# Side-chain replacements in a nanobody against a DUF6898 protein

The starting design is a 117-residue nanobody with no reliably predicted position on its target, a DUF6898 domain-containing protein from Caenispirillum. The target sequence may represent just one domain of that protein.

Target: MAARQPGDVLFEITYQGNVARCSAIDVATNTEVSIVAPATYSRFTLQQNALRKLNRALEAKGQGGR

Starting design: EVQLVESGGGLVQPGGSLRLSCVGSGRTSDIFDMGWYRQAPGQEPEFLARIYIDGVIDYADSVKGRFTISRDLAKSTVYLQMDYLKPEDTAVYYCNAFTLSRGRYAWGQGTQVTVSS

Predicted complex (target, then binder):
């Protein structure tokens, strides 16, 4: 792992009315996913859900398991 | 900042089992997930399993049914039980953890698993 650094993940949360959108972006691969949830969800829950979606997308692209 | 240390690797015969541990220390209070990867020489790291703070678990198809991830939240520790090991499981096994305060995965130094007769 010395030649590969952990990739940064960027989060963006936007609100429109009672709805929140949280995007997670893996900087190393430029992979972006979004989730949409009630605006009452905490920032922690929004980010965790978005990270989970991002991880699943990254596995499909880069892990040989498709 | 989180530091991760893997242990439990070693030499095992085909069909055998090993249990890996990964202990986190430092700022562990906002870990979102911990997971396991492996890397054989000359290859990219391969995702194996991940467990999230809410208890959701993901496995790679290649190890589903043979590997089991579990954790002890009080100790900031994640485990990988590996059963029915095959020579192709030979690799350095790494754990990682994502923390909100850092916005990135931290990685351990790895532990060698060798499956050979």
């Amino acid at each position: 792992m010395a030649a590969r650094q952990p990739g940064d993940v960027l989060f963006e949360i936007t609100y429109q009315g009672n709805v929140a959108r949280c995007s997670a972006i893996d900087v190393a691969t430029n992979t972006e996913v979004s989730i949409v949830a009630p605006a009452t969800y905490s920032r922690f829950t929004l980010q965790q859900n978005a990270l989970r979606k991002l991880n699943r997308a990254l596995e499909a692209k880069g892990q040989g398991g498709r | 900042e989180v530091q991760l240390v893997e242990s439990g690797g070693g030499l095992v015969q085909p069909g055998g089992s090993l249990r890996l541990s990964c202990v986190g220390s430092g700022r562990t209070s906002d870990i979102f997930d911990m997971g396991w990867y492996r890397q054989a020489p000359g290859q990219e790291p391969e995702f194996l399993a991940r467990i999230y703070i809410d208890g959701v678990i993901d496995y790679a198809d290649s190890v589903k049914g043979r590997f089991t991830i579990s954790r002890d939240l009080a100790k900031s520790t994640v485990y990988l039980q590996m059963d029915y090991l095959k020579p192709e499981d030979t690799a350095v096994y790494y754990c990682n953890a994502f923390t909100l305060s850092r916005g990135r995965y931290a990685w351990g130094q790895g532990t060698q698993v060798t499956v050979s007769s």

All structures and effects on binding here are computed estimates, presumably reasonable but never measured. Residues are numbered sequentially along each chain, without an antibody numbering scheme. Each design is built from and compared with the reference, the best design so far, which is initially the starting sequence.

## D33->F

Phenylalanine replaces an aspartate in the binder's CDR1 that has no established target partner. Predicted binding is essentially unchanged, and the replacement is not kept. The nanobody's position stays uncertain, so no contact can be assigned to the ring.

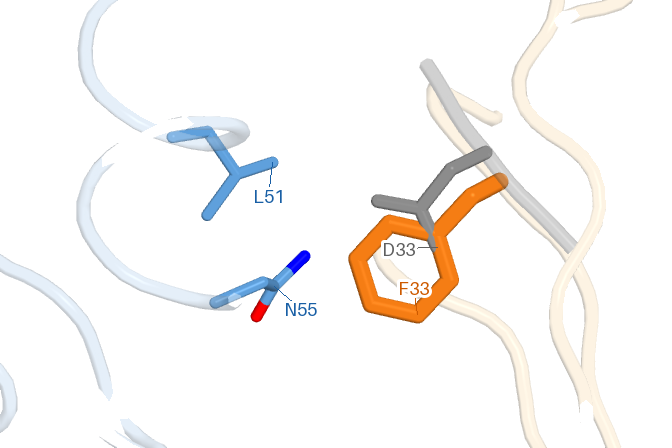
D33->F, with the old side chain in gray, the new one in orange, and target L51 and N55 in blue. Each close-up shows one of several predicted models, with close polar atoms joined by dashes; the discussion ignores those that don't recur across predictions.

## Y52->A

Binder Y52 in CDR2, also without defined contacts, is cut back to alanine. This is predicted to weaken binding. The tyrosine may offer something useful, but neither structure is dependable enough to show what.

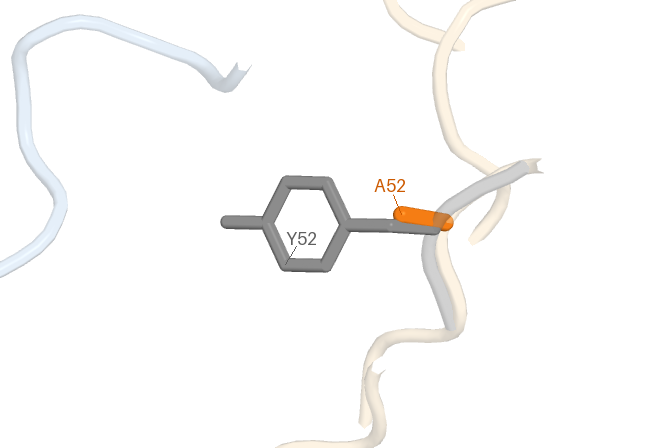
Y52->A, with the old binder overlaid on the new pose and no target residue close enough to draw.

## M34->R

Arginine replaces CDR1 residue M34, whose contacts are unknown. The change is predicted to destabilize the complex, and placement remains unresolved. This position usually faces the core of a nanobody, where a charge could be costly.

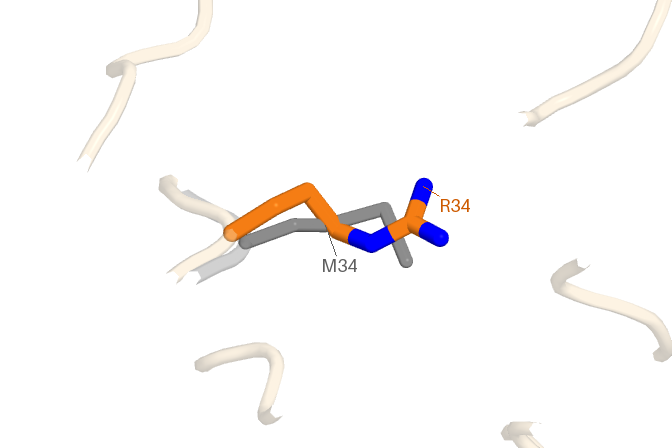
M34->R, with no target residue near enough to appear.

## Y52->I

Binder Y52, still without an assigned partner, becomes isoleucine. Weaker binding is predicted. No clear interface emerges, although a branched hydrocarbon, like alanine, appears to be a poor substitute for tyrosine.

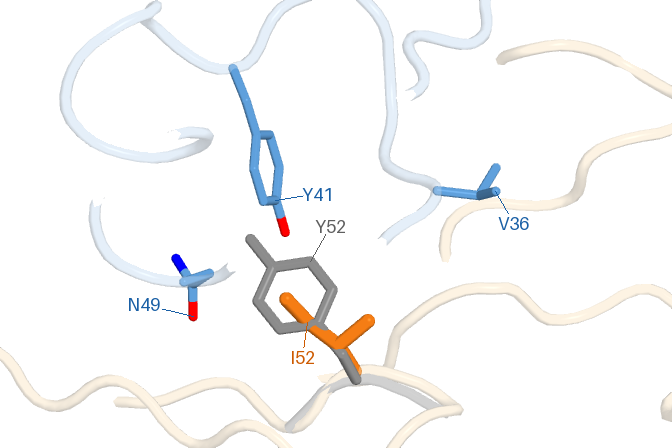
Y52->I near target V36, Y41 and N49, with the old binder overlaid on the new pose.

## F32->W

Tryptophan enlarges the aromatic side chain at CDR1 position 32, where phenylalanine has no trustworthy contacts. The replacement is predicted to destabilize the complex. Extra bulk may be responsible, but the geometry is too uncertain to tell.

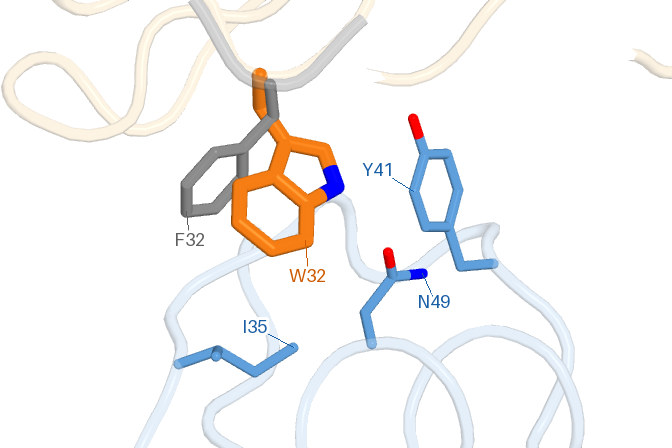
F32->W near target I35, Y41 and N49, with the old binder overlaid on the new pose.

## Y105->P

In CDR3, proline replaces Y105, whose partners are undetermined. Binding is predicted to weaken, and the nanobody again finds no definite site. Proline removes the phenol group and restricts the backbone, either of which could matter.

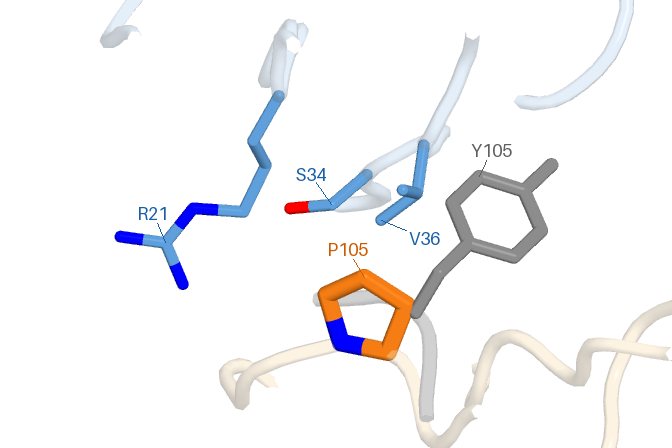
Y105->P near target R21, S34 and V36, with the old binder overlaid on the new pose.

## D58->L

CDR2 residue D58, with no known contact, becomes the nonpolar leucine. The prediction is a less stable complex. Losing the charge may hurt, though no reliable interface supports that explanation.

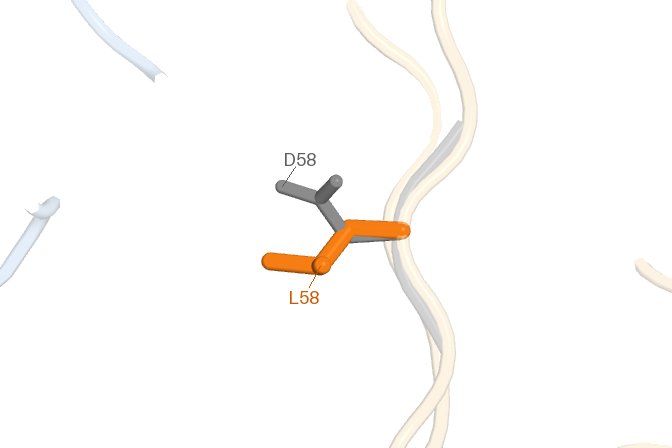
D58->L, with the old binder overlaid on the new pose and no target residue within drawing range.

## R50->T

Threonine shortens and neutralizes CDR2 residue R50, which has no identifiable partner. This is predicted to weaken binding, so the starting design remains the reference. With the orientation still unsettled, contacts offer no explanation.

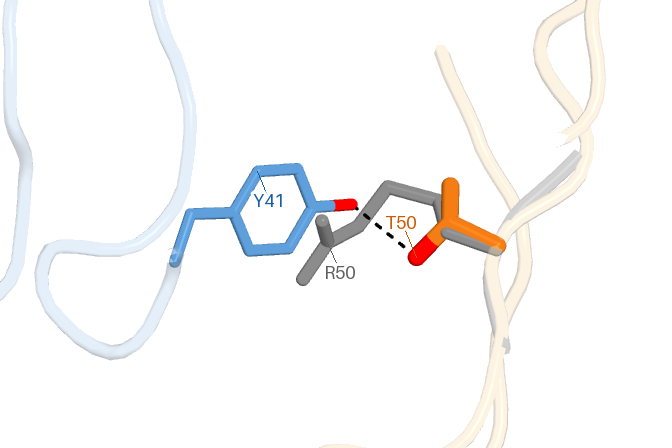
R50->T near target Y41, with the old binder overlaid on the new pose.

## F32->M

Binder F32, lacking defined contacts, becomes methionine. The replacement is predicted to stabilize the complex greatly, and this design becomes the reference.

The nanobody now has a definite position, with M32 nestled against F44, Q47, Q48 and L51 on a target helix. A flexible, unbranched side chain can plausibly follow this surface where a rigid ring cannot. In this arrangement, CDR2 and CDR3 also reach the helix. Subsequent designs carry M32.

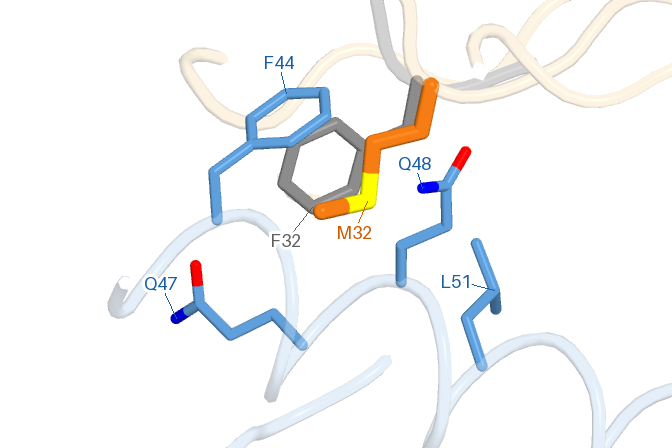
F32->M with target F44, Q47, Q48 and L51.

## Y105->W

In the reference, binder Y105 hydrogen-bonds to target N55. Replacing it with tryptophan is predicted to weaken binding.

W105 rests against target N55 and G65 without that bond. Elsewhere, binder D33 gains a hydrogen bond to target N55, while binder Y52 loses its packing against target Q48. The new contacts apparently do not repay the losses, and tyrosine stays.

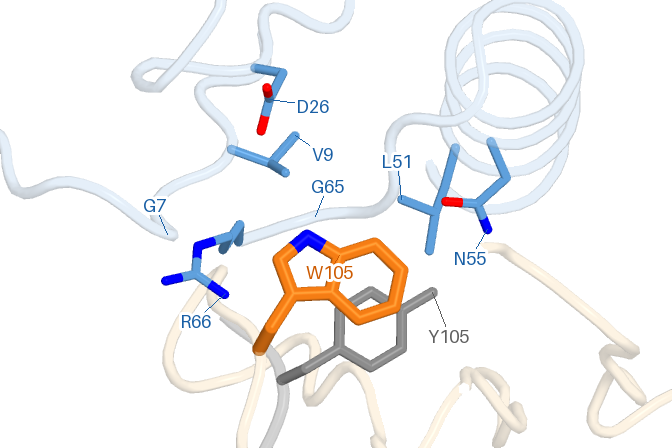
Y105->W among target residues including L51, N55, G65 and R66.

## Y52->F

Binder Y52 lies against target Q48 and R52 and hydrogen-bonds to target N55. Phenylalanine removes only its hydroxyl. The complex is predicted to be strongly destabilized, and the nanobody loses its defined position. Because the ring is preserved, the hydrogen bond is the likely missing ingredient.

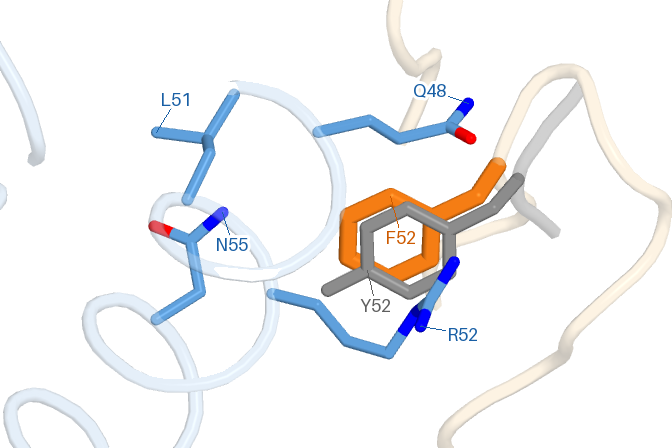
Y52->F with target Q48, L51, R52 and N55.

## D54->S

Serine replaces CDR2 residue D54, which touches target Q48 and forms a salt bridge with target R52. Much weaker binding is predicted, with no dependable placement. Serine is polar but uncharged, suggesting that polarity alone cannot stand in for the ion pair.

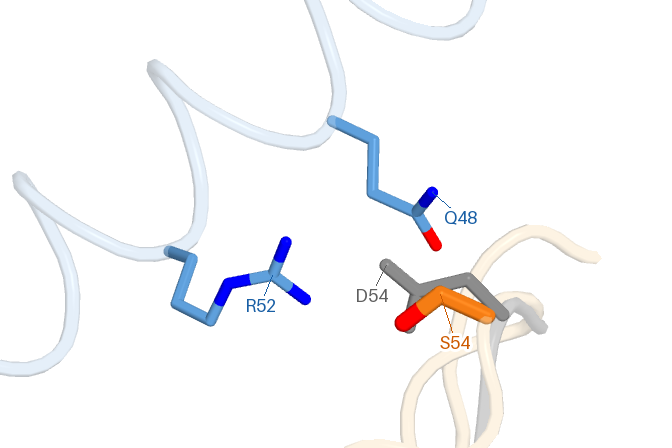
D54->S overlaid on the reference pose, with target Q48 and R52.

## Y52->R

Arginine takes the place of binder Y52, the tyrosine contacting target Q48, R52 and N55. This is predicted to destabilize the complex severely, leaving no clear interface. A positive charge is probably unwelcome beside a helix that already carries R52, K53 and R56, and the tyrosine's interactions are also forfeited.

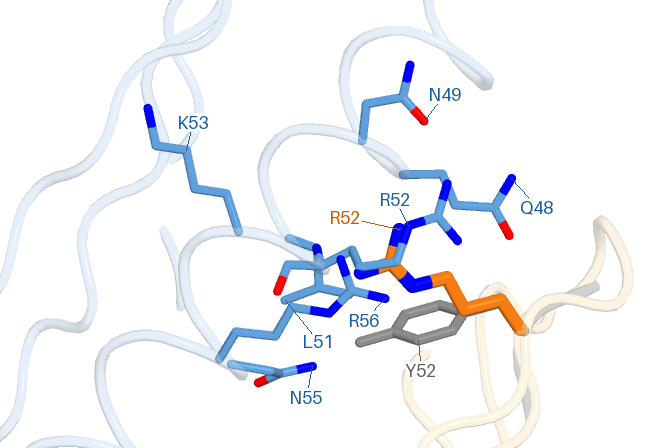
Y52->R overlaid on the reference pose, with target residues including Q48, R52, K53, N55 and R56.

## M32->T

Binder M32, which spans target F44, Q47, Q48 and L51, becomes threonine. Binding is predicted to weaken.

T32 reaches only target F44, and binder Y52 and D54 both lose their packing against target Q48. The short, branched side chain seems unable to cover the patch, and the effect appears to spread into CDR2.

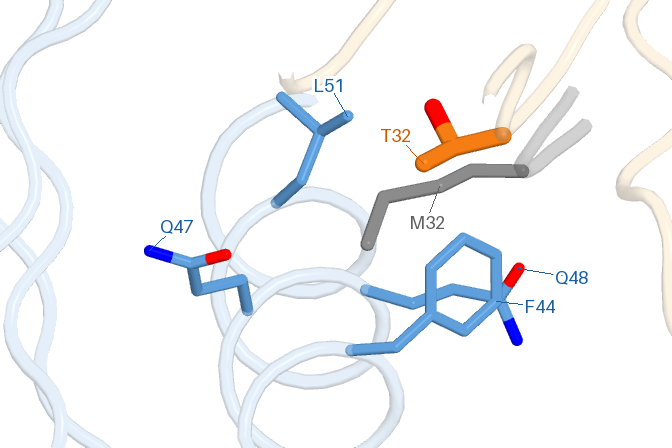
M32->T with target F44, Q47, Q48 and L51.

## Y105->E

Glutamate replaces binder Y105, a hydrogen-bond partner of target N55. The predicted result is a far less stable complex whose arrangement is uncertain. Glutamate can accept hydrogen bonds, but it probably cannot reproduce the reach and shape of tyrosine.

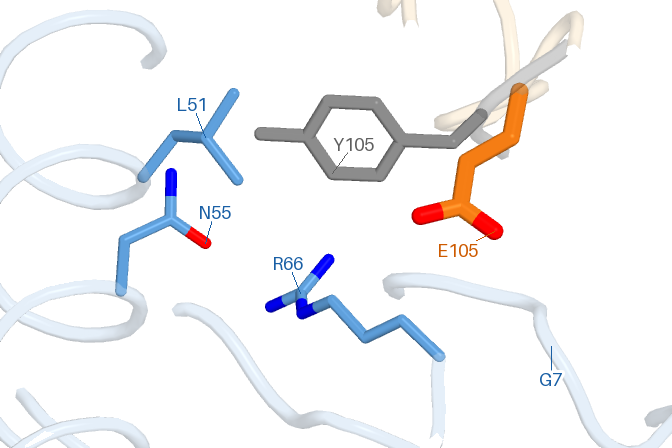
Y105->E overlaid on the reference pose, with target G7, L51, N55 and R66.

## M32->Y

Tyrosine replaces binder M32 at the patch formed by target F44, Q47, Q48 and L51. This is predicted to weaken binding sharply, and the nanobody can no longer be placed reliably. Phenylalanine and tryptophan also give no settled interface, so aromatic rings seem too bulky or rigid here.

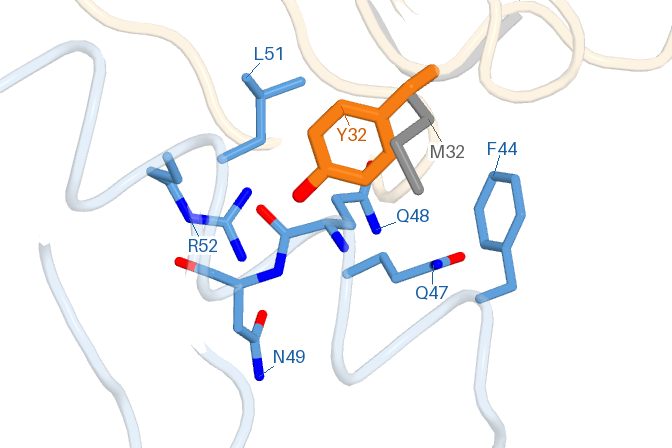
M32->Y overlaid on the reference pose, with target residues including F44, Q47, Q48 and L51.

## D54->I

Binder D54, which contacts target Q48 and pairs with target R52, becomes isoleucine. Strong destabilization is predicted, and no definite binding position remains. Hydrophobic bulk apparently cannot compensate for the missing salt bridge.

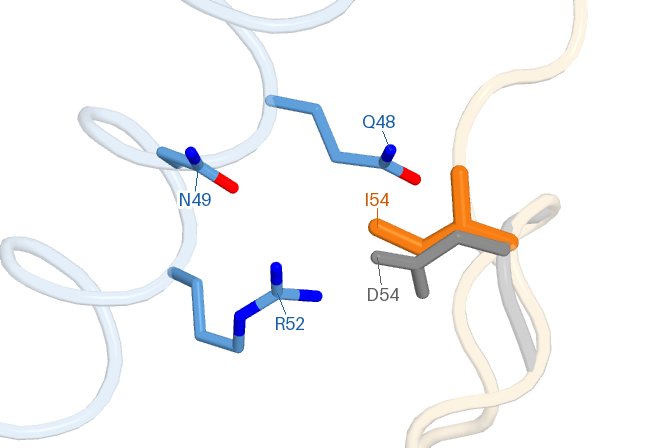
D54->I overlaid on the reference pose, with target Q48, N49 and R52.

## D54->Y

The same binder aspartate, beside target Q48 and R52, is exchanged for tyrosine. Binding is predicted to weaken greatly.

The nanobody sits differently, with Y54 against target I35, N49, R52 and K53. New contacts alone therefore need not mean a better design. Serine, isoleucine and tyrosine all remove the negative charge, the simplest explanation for their shared outcome.

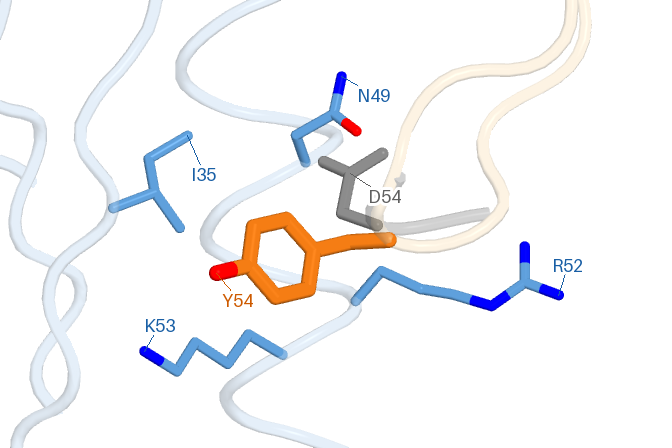
D54->Y with target I35, N49, R52 and K53, and the old binder overlaid on the new pose.

## I53->T

CDR2 residue I53 leans on target F44 and makes a backbone hydrogen bond to target Q48. Replacing it with threonine is predicted to strengthen binding, and this design becomes the reference.

T53 hydrogen-bonds to target Q48 and no longer touches F44, while binder D54 loses its packing against Q48 but keeps its salt bridge. Threonine preserves the branching of isoleucine in a smaller, polar form, which may better suit the neighboring glutamine amide.

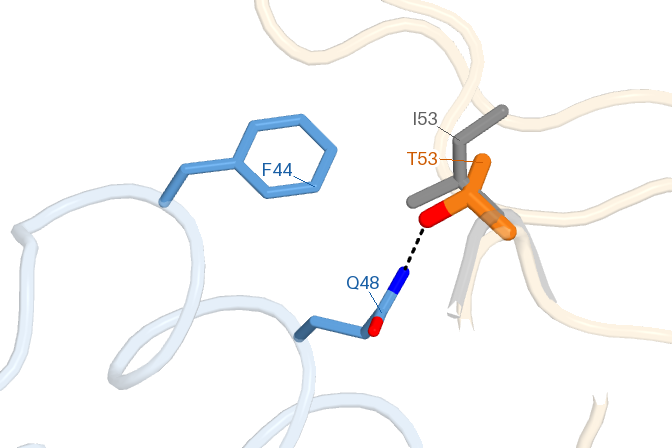
I53->T with target F44 and Q48.

## F32->M/I53->T

The best design overall carries F32->M/I53->T. It is predicted to bind far more strongly than the starting design, although confidence in its modelled interface is only moderate.

Final design: EVQLVESGGGLVQPGGSLRLSCVGSGRTSDIMDMGWYRQAPGQEPEFLARIYTDGVIDYADSVKGRFTISRDLAKSTVYLQMDYLKPEDTAVYYCNAFTLSRGRYAWGQGTQVTVSS

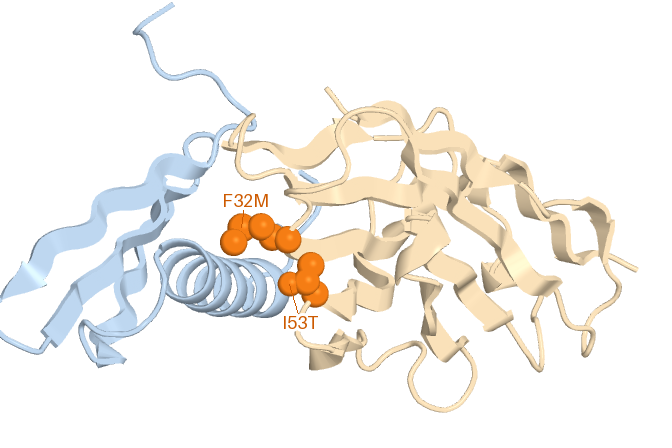
The whole complex, with the target in pale blue, the binder in pale orange and the F32->M/I53->T side chains as orange spheres.

The predictions favor a binder that follows the target helix from F44 to E59. Toward the end of that stretch, binder D58 and R50 form salt bridges with target R56 and E59, respectively, though each also lies near a like charge. Beside the helix, binder F98 and L100 cover target F11, binder G103 pairs with the backbone of target V9, and binder R104 forms a salt bridge with target D8. Framework residues Y37, P45 and W107 meet the target's tail, G64 to R66. These roles come from the modelled structure alone, since none of these positions is varied once the interface is defined.

The clearest predicted preferences are for flexible, nonpolar methionine at binder position 32, small, polar threonine at 53 facing target Q48, and negatively charged aspartate at 54 facing target R52. Tyrosines are favored at binder positions 52 and 105, both hydrogen-bonding to target N55. The replacements to avoid are aromatic rings or a short branched side chain at 32, neutral residues at 54, and changes that give up either tyrosine's hydrogen bond, even when an aromatic ring remains.